# Editing a minibinder against an ASCH domain-containing protein from Bacteroidales

Target sequence: MKPTKENTLYLTIKQVYFDAIVAGLKKEEYREIKNTTYKKYLEVDEEGWPLYHSGLIDAENPLLGDLCIWNNGVYPYVANQKWEYLSLAVGYAKARDTAIVEIEDITFEPLTDKEGHFARFSVSDDDEAKLDANGEYCFWLAVFHLGKVVEVHRK

Starting 94-residue binder: DLEDMISDVFEYLVKKYPDKEDEIEDFIDDLIEYFLPDGFDGDPQSFVDKMKENPDKLAEEMKKEGYFEGFSLETVKKLMDEIIKAAEKFIENQ

The two are predicted to dock like this:
Amino acid sequence: MKPTKENTLYLTIKQVYFDAIVAGLKKEEYREIKNTTYKKYLEVDEEGWPLYHSGLIDAENPLLGDLCIWNNGVYPYVANQKWEYLSLAVGYAKARDTAIVEIEDITFEPLTDKEGHFARFSVSDDDEAKLDANGEYCFWLAVFHLGKVVEVHRK
Amino acid sequence: DLEDMISDVFEYLVKKYPDKEDEIEDFIDDLIEYFLPDGFDGDPQSFVDKMKENPDKLAEEMKKEGYFEGFSLETVKKLMDEIIKAAEKFIENQ
Repeated sequence: MKPTKENTLYLTIKQVYFDAIVAGLKKEEYREIKNTTYKKYLEVDEEGWPLYHSGLIDAENPLLGDLCIWNNGVYPYVANQKWEYLSLAVGYAKARDTAIVEIEDITFEPLTDKEGHFARFSVSDDDEAKLDANGEYCFWLAVFHLGKVVEVHRK
Repeated sequence: DLEDMISDVFEYLVKKYPDKEDEIEDFIDDLIEYFLPDGFDGDPQSFVDKMKENPDKLAEEMKKEGYFEGFSLETVKKLMDEIIKAAEKFIENQ
């Protein structure tokens, strides 16, 4: 397989993390899943709803479709399968470092602070009391597990 | 193309605010994440048209969604205006 426009996800990254990835020292790259970005990380249906693994969530769950669903720490949605590579760039200057890196897998983790507490909750008014009582919402990170560095261009 | 326009806008802002390259990069990161989730697909005019529709409302909505952390709303609105003008100048010069 070769990198193409259709199978390669473009990401901007800071120099320190770029250098660690190219050196083979950093094997994971993290991105927060937001209401405005989730289609980059998740497979969606024709209407834009996240597809889910039927065995990971009860189909009658009223939170199905909510990006912030806790589901006992198991994210039920399907990772976007088109991405085989990351294209990384350090900033936006015309002369900048770039690399292309294989994606071995995409997994998900809850977004937590240093103490392991959820970083943010959904602020839906319909679910506020339920969220406070049960802590059933969290924000999630997409985790890109990195394979071979196939191209590097230093400025 | 769209990537060249973003580079020109970035370099213009860094020249205007030389002490603020990291902050400008963070700002542009958030714009790209919001508007260009599939990378630099699309044309420069479409990007500019989306920003110009209601830039003050856009700034408010993006702040509400967690973008532009570390920037005041007033600064976001000012930078958006500067970016729109720089991008329009890029398009005129193509």

All structures and binding outcomes described here were predicted by computation, not measured.

## Round 1: I6Y

With I6Y applied, binding was presumably much reduced. In the binder's first helix, I6 had packed against target Y92. The tyrosine variant gave no reliable model of the complex, so its contacts could not be read, but the larger ring may not have fitted. The starting design remained the parent.

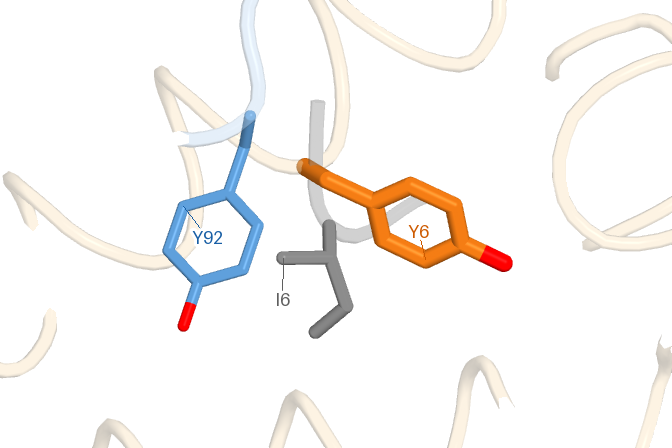
Binder edit I6Y beside target Y92, with the old side chain gray, the new one orange and target residues blue. These views use one predicted model apiece and draw its polar contacts as dashes; the description keeps to bonds found in a majority of the models.

## Round 2: F10W and E69R

There was reason to expect that F10W and E69R made binding stronger. In the first helix, F10 had touched target Y92 and A93, while W10 touched Y92. Loop residue E69 had made no consistent contact, but R69 formed a salt bridge with target E32 and lay against target F139. Arginine suits such a spot, offering a positive tip and a long stem for packing, though neither edit was tested alone. Both were carried forward.

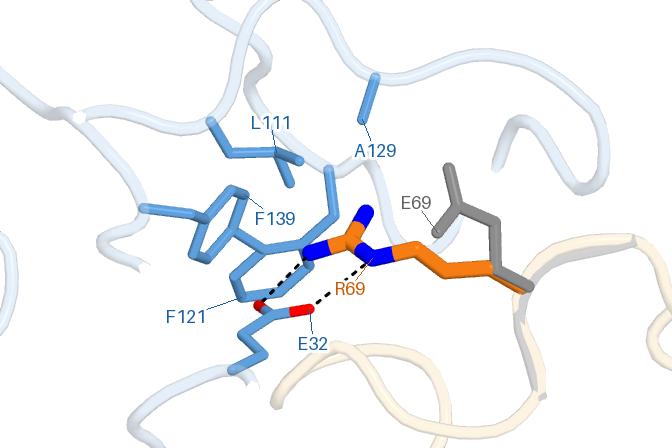
Binder edit E69R, with the old binder laid onto the new pose, among target E32, L111, F121, A129 and F139.

## Round 3: D26N

Adding D26N left predicted binding about the same. In the second helix, D26 had formed a salt bridge with target K14, and N26 hydrogen-bonded to it instead. A neutral polar partner apparently sufficed. The parent was retained.

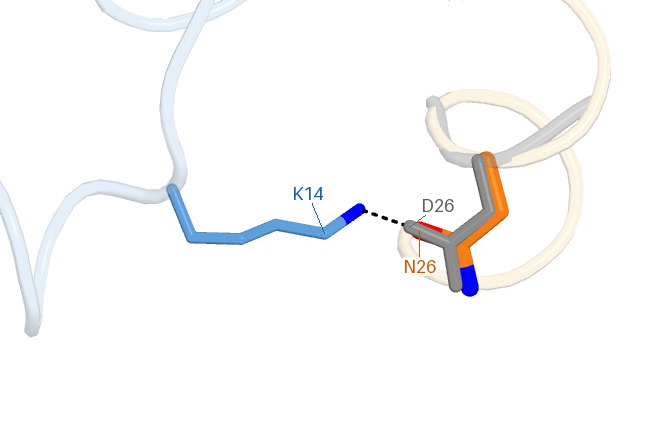
Binder edit D26N beside target K14.

## Round 4: D4P, D26G and E65D

With D4P, D26G and E65D applied, binding was presumably reduced. Binder D4 had only grazed target K94, and P4 made no lasting contact. G26 gave up the salt bridge to target K14, while D65, in the fourth helix, stayed marginal near target K34 and N35. Losing the lysine's partner may have mattered, but proline and glycine can also destabilize helices, so the cause was unresolved. None was kept.

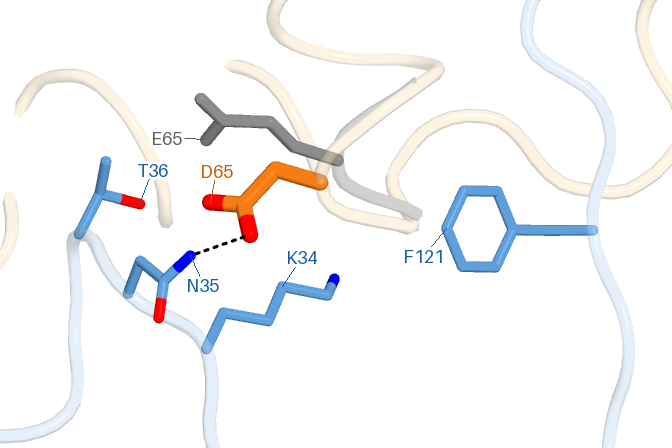
Binder edit E65D near target K34, N35, T36 and F121.

## Round 5: D29T, L31V and E82L

There was reason to expect that D29T, L31V and E82L strengthened binding. In the second helix, T29 preserved the hydrogen bond that D29 had made to target Y92, though not its packing. Binder positions 31 and 82 had no regular target contact before or after, and binder E25 newly packed on target T12. These small shifts did not clearly explain the gain. All three edits entered the parent.

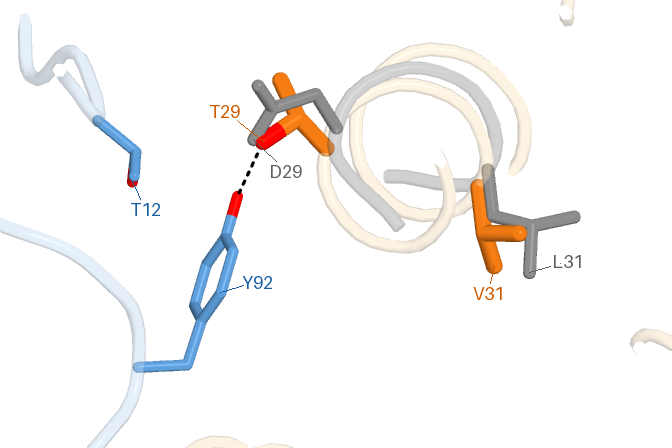
Binder edits D29T and L31V with target T12 and Y92.

## Round 6: L58K

Adding L58K made no appreciable difference to predicted binding. Neither side chain at this fourth-helix position engaged the target, which probably explained the tolerance. The edit was not adopted.

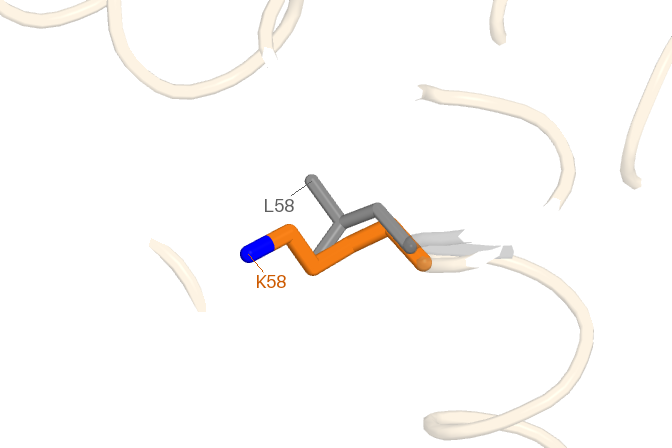
Binder edit L58K, with no target residue close enough to be drawn.

## Round 7: E25R

With E25R applied, binding was presumably greatly reduced. In the second helix, E25 had packed against target T12, K14, G91 and Y92. R25 lost touch with Y92 and placed a positive charge beside K14, suggesting repulsion. Binder D22 also lost its backbone hydrogen bond to that lysine, and binder D41 its salt bridge to target K5. The parent stood.

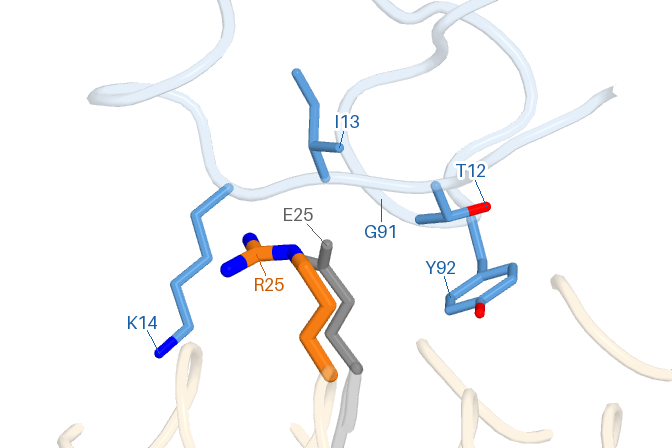
Binder edit E25R among target T12, I13, K14, G91 and Y92.

## Round 8: E3S and E25R

There was reason to expect that E3S and E25R made binding far weaker. Near the start of the first helix, S3 gave up E3's salt bridge with target R96. R25 touched target T12 and K14, but no longer G91 or Y92. Since E25R alone had already carried a large predicted penalty, the cost of E3S could not be judged. Both were discarded.

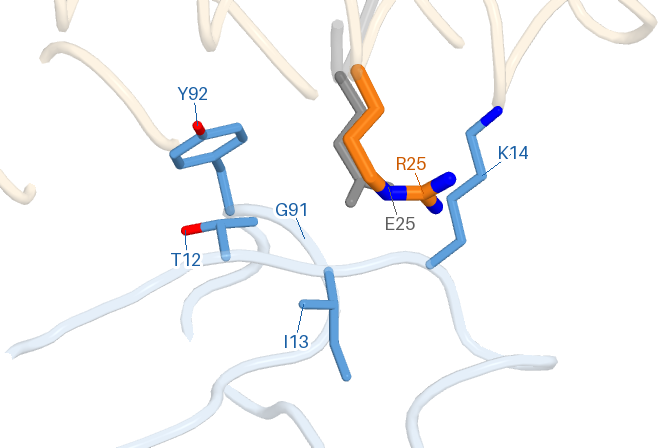
Binder edit E25R with target T12, I13, K14, G91 and Y92.

## Round 9: E25M and E65L

Adding E25M and E65L left expected binding essentially unchanged. M25 packed on target T12, K14, V90 and G91, while L65 lost the hydrogen bond E65 had been making to target N35. Like arginine, methionine lost the contact with target Y92, and binder D22's backbone bond again disappeared. Unless E65L compensated, this pointed to arginine's charge as its main liability. The parent was unchanged.

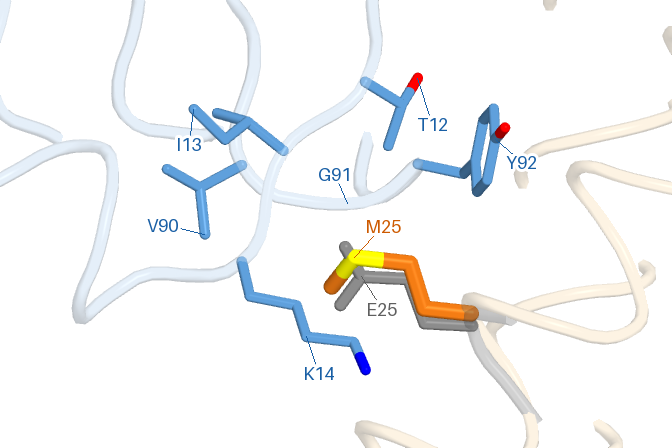
Binder edit E25M among target T12, I13, K14, V90, G91 and Y92.

## Round 10: T29D and Y67I

With T29D and Y67I applied, binding was presumably weakened. The restored D29 still hydrogen-bonded to target Y92, and also packed on it and on target T12. Loop residue Y67 had packed on target K34 and hydrogen-bonded to target T36, whereas I67, lacking a ring and hydroxyl, merely touched T36. That loss was a plausible cause, but reversing an edit from round 5 could also have contributed. Neither was kept.

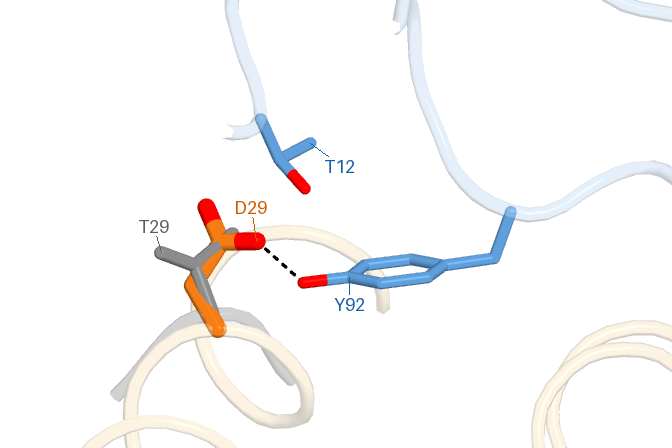
Binder edit T29D beside target T12 and Y92.

## Round 11: S7M

There was reason to expect that S7M weakened binding. In the first helix, S7 had hydrogen-bonded to the backbone of target Y92 and packed on target K94. Methionine kept only the packing, suggesting that the small hydroxyl was worth more than added bulk. Serine stayed.

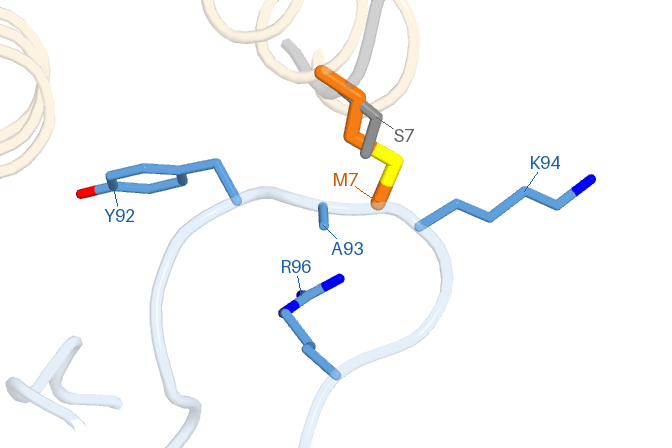
Binder edit S7M near target Y92, A93, K94 and R96.

## Round 12: D4M and E25R

Adding D4M and E25R made predicted binding much weaker. M4 packed against target K94, which D4 had only brushed. R25 again sat against target T12 and K14, without E25's contacts to target G91 and Y92. Any benefit from methionine was evidently too small to offset the arginine, and both were dropped.

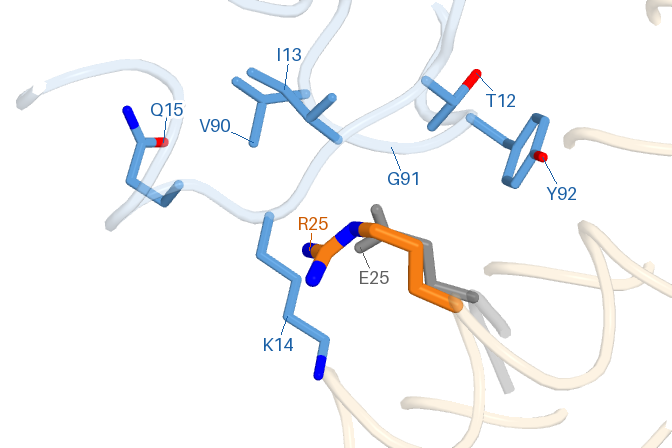
Binder edit E25R among target T12, I13, K14, Q15, V90, G91 and Y92.

## Round 13: E3T and E33F

With E3T and E33F applied, binding was presumably reduced. T3 scarcely reached target R96, E3's salt-bridge partner. In the second helix, F33 kept E33's packing on target T37 and added target K40, but binder Y34 lost its contact with target T36. Each edit removed an acid near basic target residues, so either might have been responsible. The parent was retained.

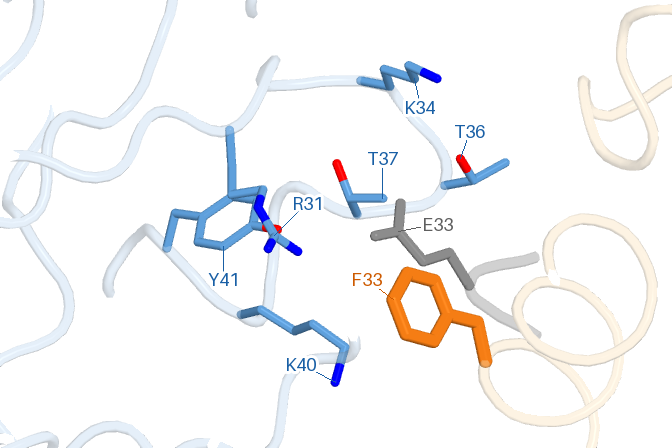
Binder edit E33F near target R31, K34, T36, T37, K40 and Y41.

## Round 14: D22T

There was reason to expect that D22T made binding weaker. In the second helix, D22 had made a backbone hydrogen bond with target K14, which T22 hardly touched. Binder E25 also lost contact with target T12. Because the backbone bond had vanished in round 9 without a net penalty, the missing negative charge or threonine's branched shape seemed a likelier cause. Aspartate stayed.

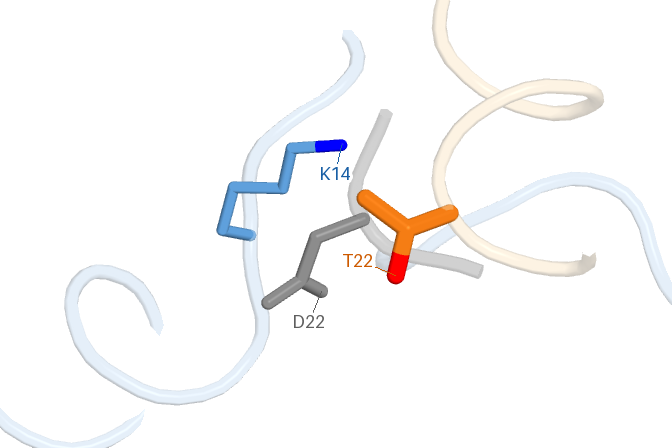
Binder edit D22T beside target K14.

## Round 15: E33K

Adding E33K made modelled binding far weaker. Binder E33 had packed on target T37, but K33 only skimmed T36 and T37, and binder E65 lost its hydrogen bond to target N35. With target R31, K34 and K40 nearby, the charge reversal probably introduced repulsion. It was not carried forward.

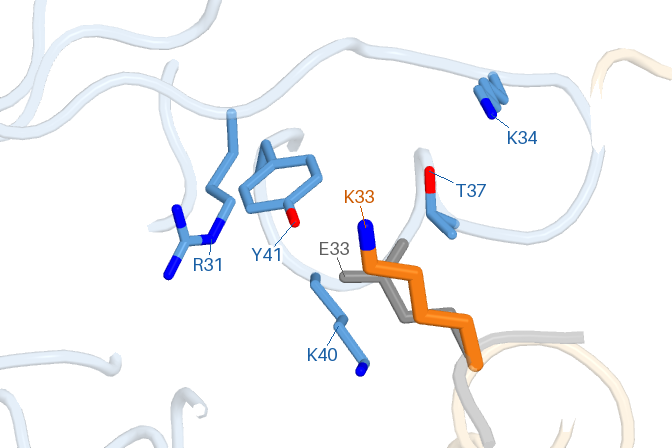
Binder edit E33K near target R31, K34, T37, K40 and Y41.

## Round 16: D26Y, I32V and D41Q

With D26Y, I32V and D41Q applied, binding was presumably diminished. Y26 replaced the salt bridge to target K14 with packing. In the same helix, V32 still touched target Y92, with a smaller side chain. Loop residue Q41 barely reached target K5, formerly D41's salt-bridge partner. Poorer polar pairing or looser packing could have explained the result. None was kept.

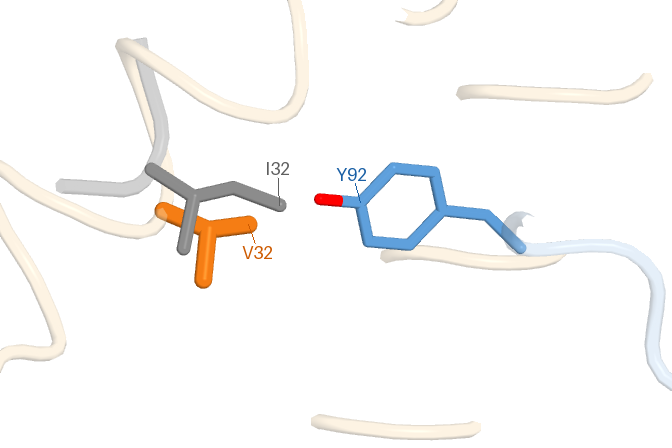
Binder edit I32V beside target Y92.

## Round 17: E25Y

There was reason to expect that E25Y made binding stronger. Y25 retained E25's packing on target T12, K14, G91 and Y92 and extended it to I13. It also hydrogen-bonded to target T12 and to the backbones of T12 and I13. A broad, uncharged ring with a hydroxyl apparently suited this edge of a strand, where backbone groups were available. Binder E33 gained a backbone hydrogen bond with target T36, although binder D41 lost its salt bridge to target K5. The edit was kept.

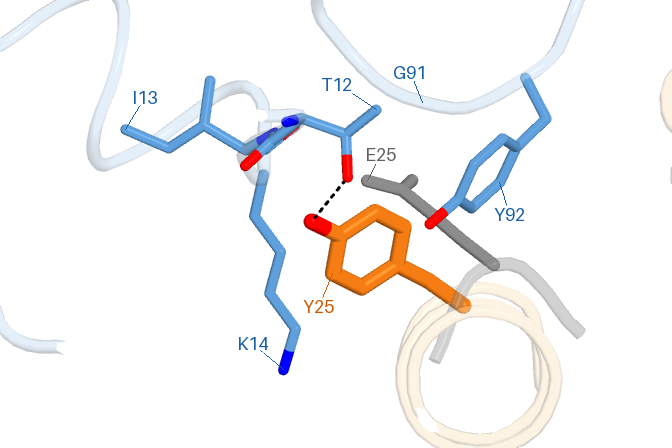
Binder edit E25Y among target T12, I13, K14, G91 and Y92.

## The resulting design

The best design overall carried F10W, E25Y, D29T, L31V, E69R and E82L. It was predicted to bind far better than the starting design, with a confidently modelled interface.

Final sequence: DLEDMISDVWEYLVKKYPDKEDEIYDFITDVIEYFLPDGFDGDPQSFVDKMKENPDKLAEEMKKEGYFRGFSLETVKKLMDLIIKAAEKFIENQ

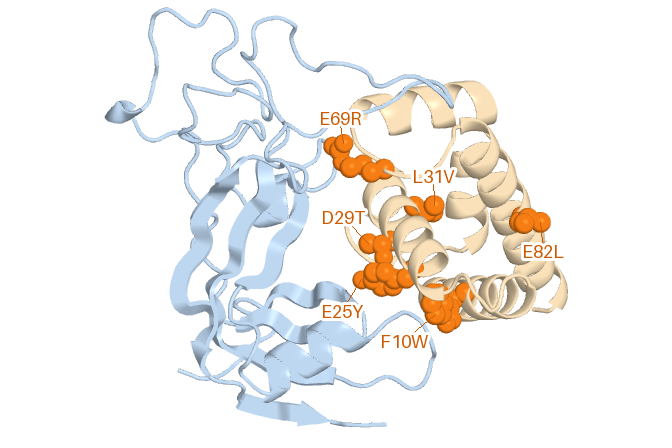
The whole final complex, with the target pale blue, the binder pale orange and side chains that differ from the start as orange spheres.

## What this target wants from a binder

The predictions favored surrounding target Y92 with the nonpolar binder residues I6, W10, I28 and I32, with small hydroxyl side chains at 7 and 29 supplying hydrogen bonds. At binder position 25, tyrosine did best of the residues tried, combining packing with hydrogen bonds to the target's T12 and I13.

Around this core, the models favored acidic or polar partners for the target's basic residues: binder D22 and D26 (or N26) by target K14, and binder D30 and E33 by target K34. Binder E3 and D4 paired with target R96 and K94, though their separate value was untested. In the binder's loop, Y67 engaged target K34 and T36, while R69 supplied a positive partner for target E32, packed on target L111 and F139, and hydrogen-bonded to the backbone of target R120. Neither loop residue was tested alone.

The predictions argued most strongly against tyrosine at binder position 6, arginine at 25 and lysine at 33, and also disfavored methionine at 7 and threonine at 22.